Shaping a minibinder against DinB

The surface this binder covers on damage-inducible protein DinB, from Alphaproteobacteria, is made of helices and an adjoining loop. The helices display aromatic and aliphatic side chains among charged ones, while the loop offers both hydrophobic side chains and backbone groups available for hydrogen bonding.

The target sequence, possibly one domain of the protein, is: MYELIQHLIAFKYACKINHWSTDEYSKHLLYDRLTADLDTWVDSIAETYFMAGDNKKVFKENILNPKFVNRDLIKACETIISHLEELQNDNETNEGLNSLLSGIEEGFLNKLALAKLV

The starting minibinder, 92 residues long, is: MKVSEVVKSENFDLDFAFVVYGAEYEDDPISSALVLKLKDGFFVFDDDGNLVWVKDGRAYSLKELIELAKEEGEYDLAKALEFVLKAYEEQQ

All structures and changes in binding described here are computational predictions, not experimental observations. Mutations are always in the binder, and each variant is built on and compared with the current lead, initially the starting design.

What does Ala17Glu/Ala23Asn do? Predicted affinity is much lower. Binder Ala17 sits in a loop, pairing backbones with target Val69 and resting against it, while Ala23 in the first strand grazes target Lys60. The variant has no reliable modelled placement. Glutamate may be poorly suited to the hydrophobic valine, but either mutation could be responsible.

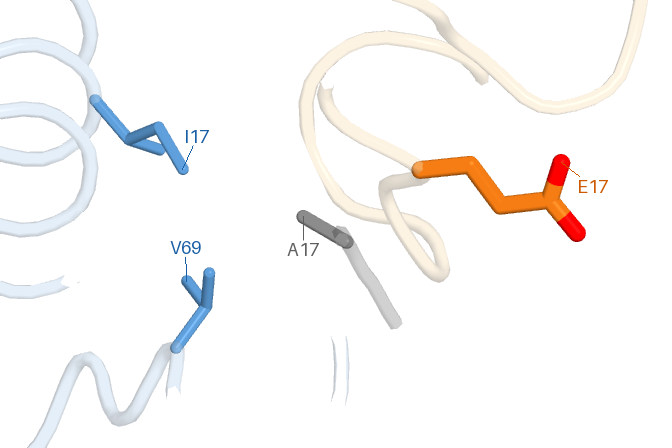
Ala17Glu is shown near target Ile17 and Val69, with the old side chain gray, the new one orange and target residues blue. Only one of the repeated predictions is pictured each time, with dashes for its possible hydrogen bonds; only those that persist from model to model count as bonds in the text.

How does Leu36Phe, in the second strand, fare? It is predicted to bind more weakly. The leucine only brushes target Ile17, and with phenylalanine the binding arrangement becomes uncertain. The rigid ring may fit this edge less well, though the contacts do not establish a cause.

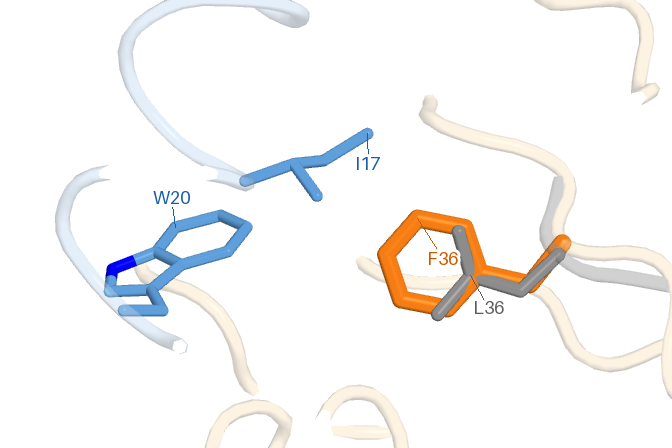
Leu36Phe is shown with target Ile17 and Trp20.

What about the opposite exchange in a loop, Phe16Leu? Predicted affinity falls steeply. Binder Phe16 makes only marginal contact with target Phe68, and the variant yields no dependable complex. So light a contact hardly explains the loss; perhaps the ring supports the loop that presents binder Ala17.

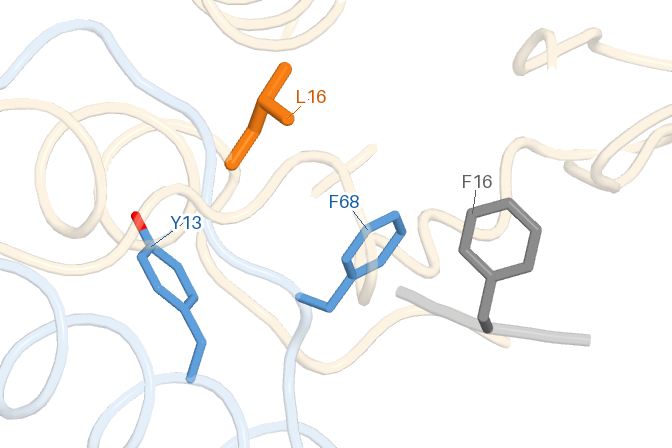
Phe16Leu is overlaid on the lead's pose beside target Tyr13 and Phe68.

What happens when Phe18Gly removes a side chain from the first strand? Predicted affinity is lower. The ring lies against target Lys67 and Phe68, whereas glycine merely skims target Lys67 and Val69. Elsewhere, binder Tyr25, Phe83 and Ala87 gain contacts with target Ala46, Leu64 and Phe68, respectively, and binder Asp76 leaves target Leu64. The gains apparently cannot offset the missing ring and a more flexible strand.

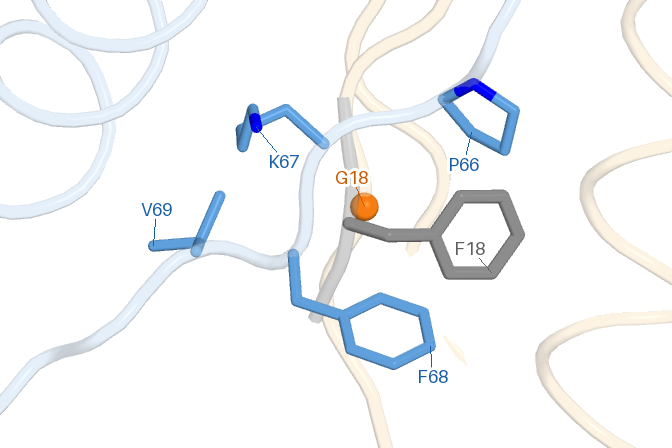
Phe18Gly is shown with target Pro66, Lys67, Phe68 and Val69.

Further along that strand, what is the effect of Tyr21Ile? The variant is predicted to bind far more weakly. The tyrosine hydrogen bonds to the backbone of target Gln6 and nestles among target Gln6, Ile9, Ile63, Pro66 and Lys67, bridging helix and loop. Isoleucine lacks both its reach and its hydroxyl, which may be why no convincing complex emerges.

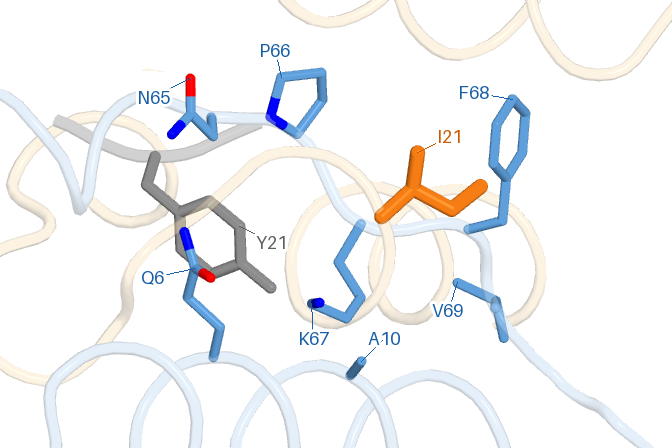
Tyr21Ile is overlaid on the lead's pose near target Gln6, Ala10, Pro66 and Lys67.

How does the same strand respond to Val19Ala? Predicted affinity is much lower. The valine fits against target Ala10 and Tyr13, and its backbone pairs with that of target Lys67. Alanine could in principle keep the backbone bond, yet the variant cannot be placed reliably, suggesting that valine's branched side chain matters for packing or strand shape.

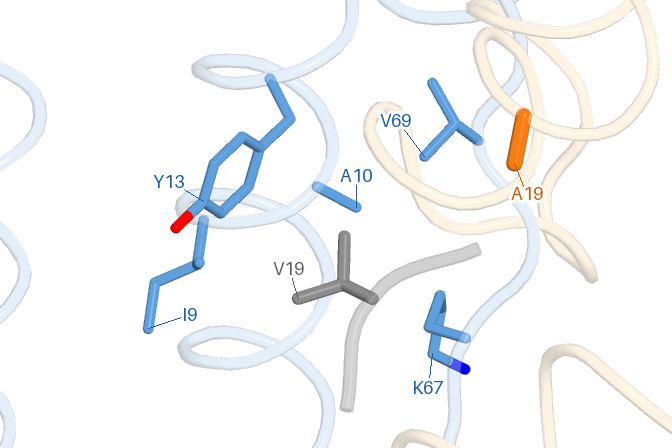
Val19Ala is overlaid on the lead's pose near target Ala10, Tyr13 and Lys67.

What if both neighbors change, in Phe18Glu/Val19Phe? This variant is predicted to bind much more weakly, and its position on the target is unresolved. Glutamate replaces the ring lying on target Lys67 and Phe68, while phenylalanine may overfill the valine's space by target Ala10 and Tyr13. The pair does not reveal each mutation's share.

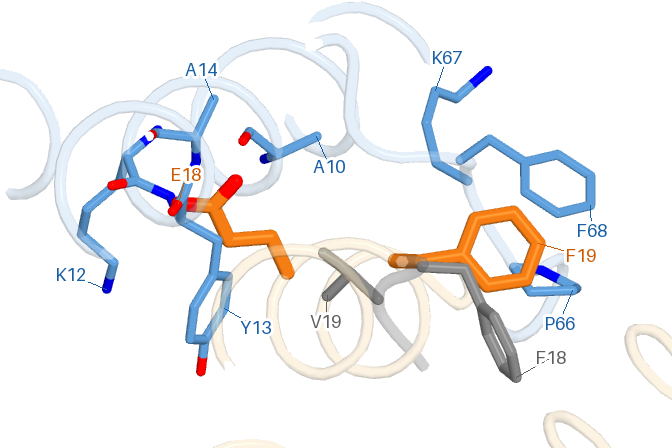
Phe18Glu/Val19Phe is overlaid on the lead's pose near target Ala10, Tyr13, Lys67 and Phe68.

What comes of adding rings with Gly22Phe/Leu34Tyr? Predicted affinity drops sharply. Binder Gly22, in the first strand, scarcely meets target Leu64, while Leu34, in the second, rests on target Tyr13 and Ile17. Extra bulk at either site could crowd the interface, but there is no trustworthy structure to check.

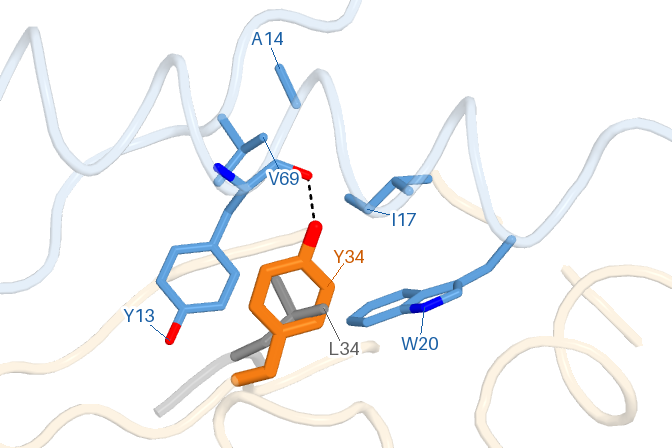
Leu34Tyr is shown with target Tyr13, Ile17 and Trp20.

How does Asp47Glu/Ala80Leu compare? It is predicted to bind far more weakly. Binder Asp47, in a loop, lightly touches target Tyr13 and Lys16, and Ala80, in the third helix, just reaches target Leu64 and Pro66. Both side chains grow and may run short of room, although their new contacts cannot be assigned.

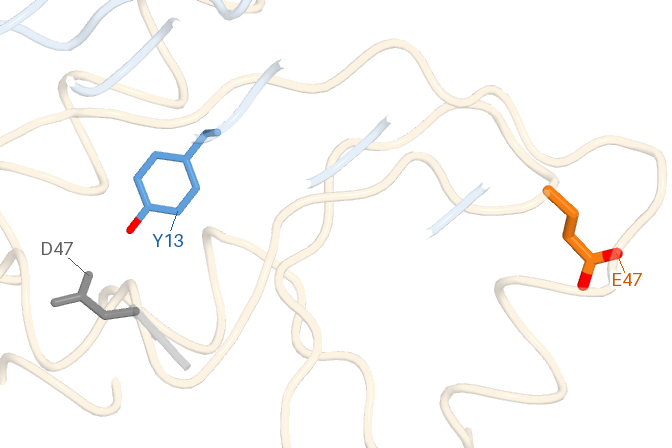
Asp47Glu is overlaid on the lead's pose beside target Tyr13.

What follows from Leu14Pro/Asp76Gln? Predicted affinity is higher, and this variant becomes the current lead. Binder Leu14, in a loop, leans on target Arg71, which proline only grazes. In the third helix, glutamine keeps the aspartate's contact with target Leu64. Proline may stiffen the loop, and a neutral amide may suit a hydrophobic neighbor better than a charge, but neither mutation can be credited alone.

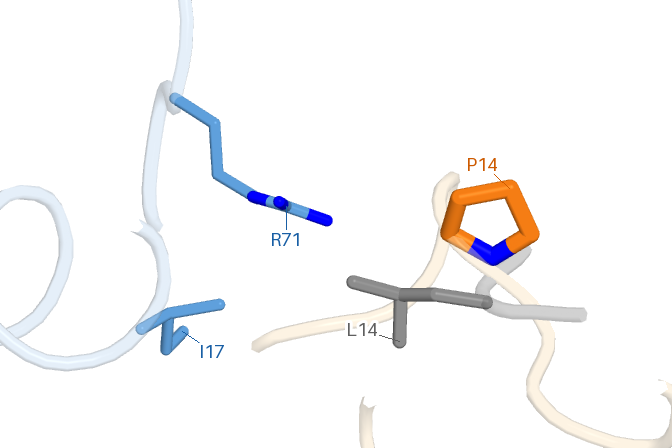
Leu14Pro is shown with target Ile17 and Arg71.

On this background, what does Asp47Glu/Ala80Phe do? Predicted affinity is much lower, with no well-defined complex. In the current lead, Asp47 forms a salt bridge with target Lys12, touches target Tyr13, and hydrogen bonds through its backbone to target Tyr13 and Lys16. Glutamate could disturb that geometry, or phenylalanine could crowd target Leu64 and Pro66.

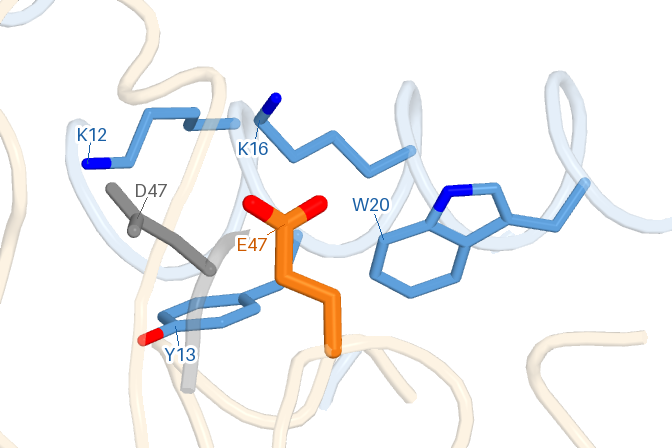
Asp47Glu is overlaid on the lead's pose near target Lys12, Tyr13 and Lys16.

What does Phe18Glu do by itself? The variant is predicted to bind much more weakly. The lead's ring covers target Pro66, Lys67 and Phe68, and the glutamate version finds no clear placement despite the nearby lysine. Together with Phe18Gly, this suggests that the site favors a broad nonpolar surface over a possible charge pair.

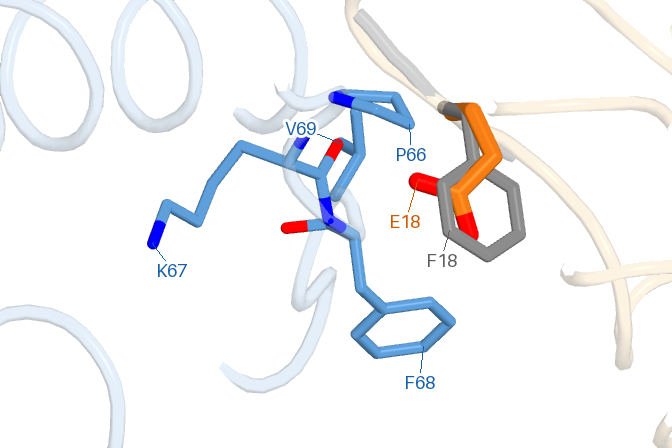
Phe18Glu is overlaid on the lead's pose near target Pro66, Lys67 and Phe68.

And a lone mutation in the third helix, Ala80Ile? Predicted affinity is far lower. Alanine's light touch on target Leu64 and Pro66 gives way to an uncertain arrangement. The leucine and phenylalanine variants fit the same reading, although both also carry Asp47Glu: this position probably has room only for something small.

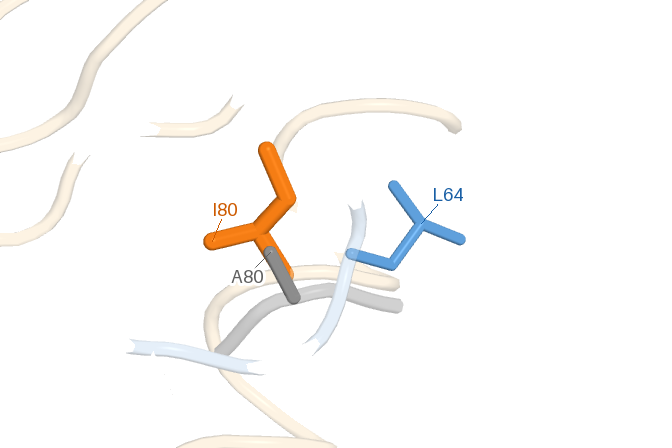
Ala80Ile is overlaid on the lead's pose beside target Leu64.

How does the first helix respond to Val3Ala? The variant is predicted to bind more tightly and becomes the current lead. Alanine contacts target Trp20 as valine does, while a backbone hydrogen bond from binder Ser32 to target Tyr13 disappears. These contacts do not explain the gain, which may reflect alanine's greater preference for helices.

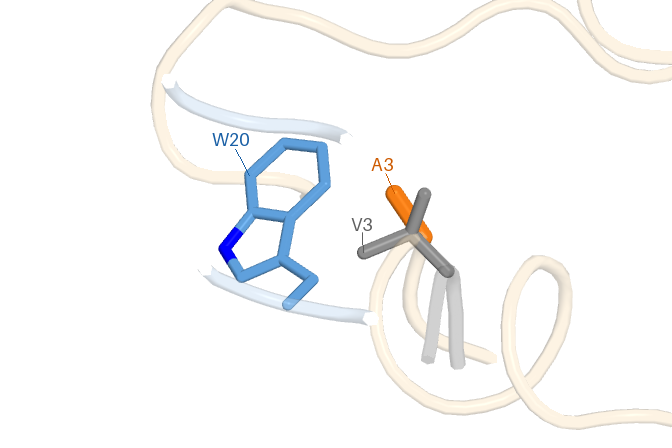
Val3Ala is shown with target Trp20.

What about a long, flexible side chain, with Tyr21Met? Predicted affinity is much lower, and the binder's placement is unreliable. Methionine cannot reproduce the hydrogen bond to target Gln6 or the flat ring between target Ile9, Ile63 and Pro66. As with isoleucine, hydrophobic character alone seems insufficient.

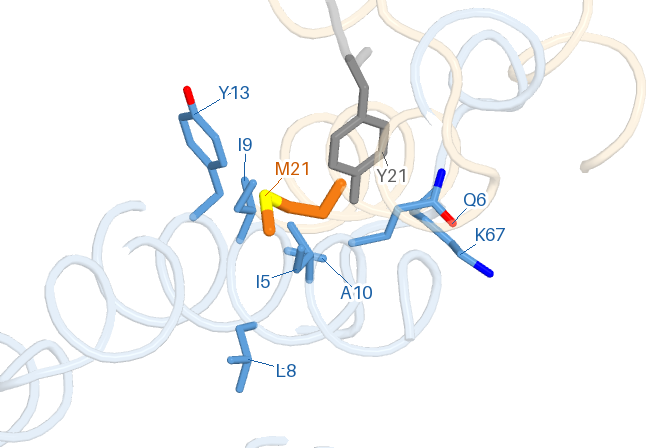
Tyr21Met is overlaid on the lead's pose near target Gln6, Ile9 and Lys67.

What is the effect of Pro29Asn in the second strand? Predicted affinity is higher, so the mutation joins the current lead. Proline rests against target Phe59, whereas asparagine has no persistent target contact. However, neighboring binder Asp28 gains a salt bridge with target Lys56. Releasing proline's backbone constraint may allow those charges to meet.

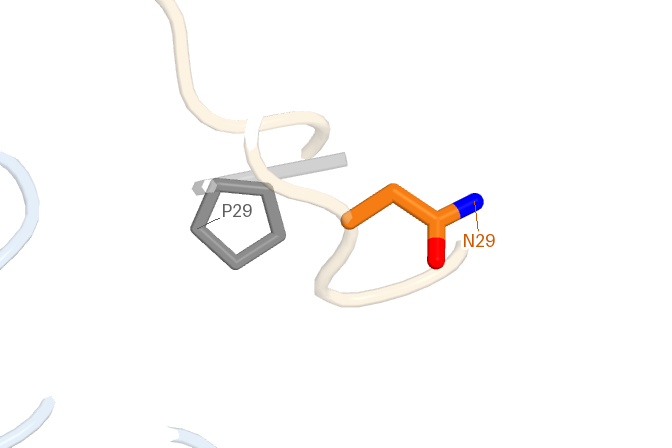
Pro29Asn is shown with the earlier binder overlaid on the new pose and no target residue close enough to draw.

How does Tyr21Leu/Leu36Trp fare? It is predicted to bind far more weakly, without a credible bound arrangement. Leucine cannot supply the tyrosine's hydrogen bond to target Gln6, and tryptophan adds bulk where the lead brushes target Ile17. Earlier single mutations make both plausible contributors.

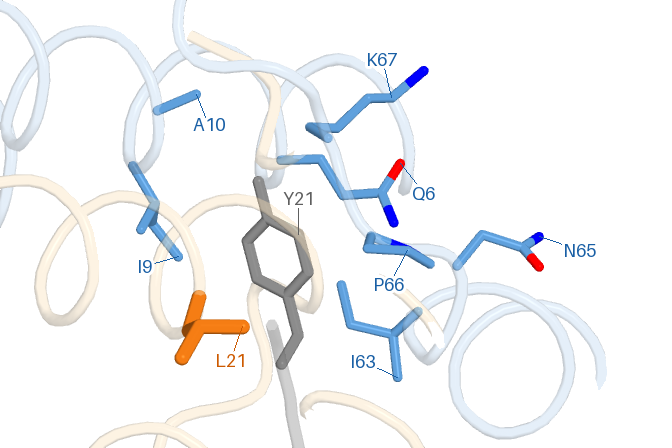
Tyr21Leu is overlaid on the lead's pose near target Gln6, Ile9, Ile63 and Pro66.

What does Leu34Tyr do on its own? Predicted affinity is much lower. Leucine contacts target Tyr13 and Ile17; with tyrosine, the binder sits differently and the ring meets target Tyr13, Lys16 and Trp20. The larger, more polar side chain appears unable to take leucine's place against target Ile17.

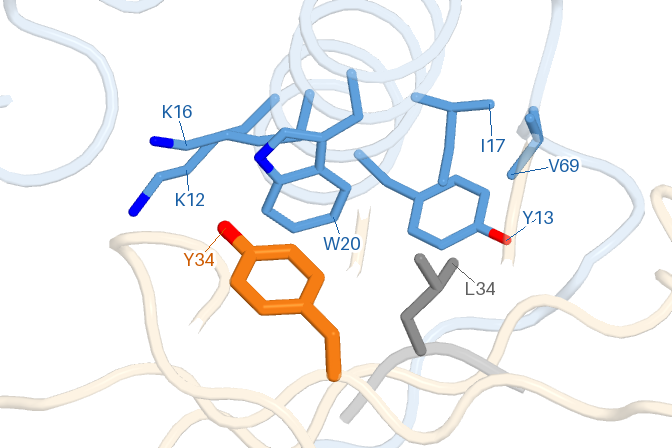
Leu34Tyr is shown with target Tyr13, Lys16, Ile17 and Trp20.

What happens with the more hydrophobic Ser32Val/Asp47Trp? The variant is predicted to bind much more weakly. In the second strand, valine touches target Ile9 and Tyr13 but loses serine's hydrogen bond to the latter. Tryptophan makes a backbone hydrogen bond to target Tyr13 and removes a negative charge near target Asp39, but forfeits aspartate's packing, its salt bridge to target Lys12 and its backbone bond to target Lys16. Binder Pro14 gains a backbone bond to target Arg71, while binder Tyr21, Ile30 and Lys79 lose contact with target Pro66, Ile5 and Leu64, respectively. The losses seem to dominate, though the two mutations' effects cannot be separated.

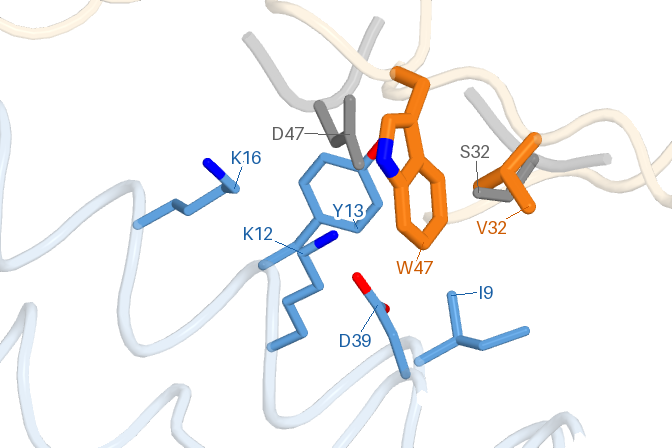
Ser32Val/Asp47Trp is shown with target Ile9, Lys12, Tyr13, Lys16 and Asp39.

The best design of the series carries Val3Ala/Leu14Pro/Pro29Asn/Asp76Gln. It has a confidently modelled interface and is predicted to bind much more tightly than the start.

Its sequence is: MKASEVVKSENFDPDFAFVVYGAEYEDDNISSALVLKLKDGFFVFDDDGNLVWVKDGRAYSLKELIELAKEEGEYQLAKALEFVLKAYEEQQ

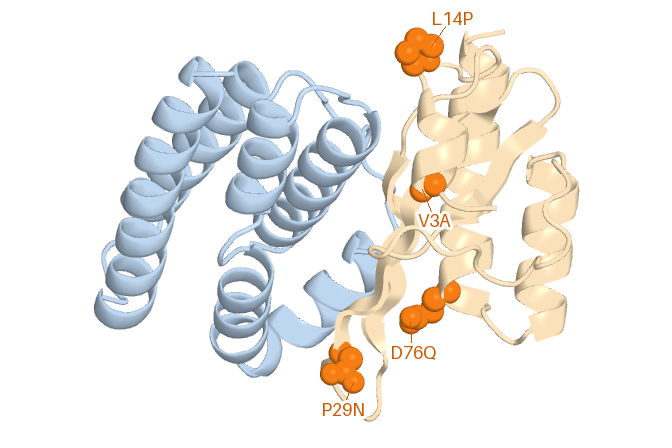
The whole final complex is shown with the target pale blue, the binder pale orange and side chains that differ from the start as orange spheres.

What, then, does this target want from a binder? The predictions favor a core in which binder Ala17 and Val19 pair backbones with the target loop, an aromatic Phe18 lies over that loop, a compact, branched Val19 meets the target helix, and Tyr21 spans both with its ring and hydroxyl. Beside them, the preferred binder keeps an aliphatic Leu34 against target Tyr13 and Ile17, a small, polar Ser32 at target Tyr13, and Asp47 opposite target Lys12, though the evidence for binder positions 32 and 47 comes only from paired mutations.

Around the rim, the predictions favor binder Ala3 by target Trp20, binder Asn29 with Asp28 reaching target Lys56, and binder Pro14 and Gln76 taken together. They disfavor replacing the binder's rings at positions 16, 18 and 21, shrinking Val19, or enlarging Leu34, Leu36 or Ala80, even where the existing contact looks slight.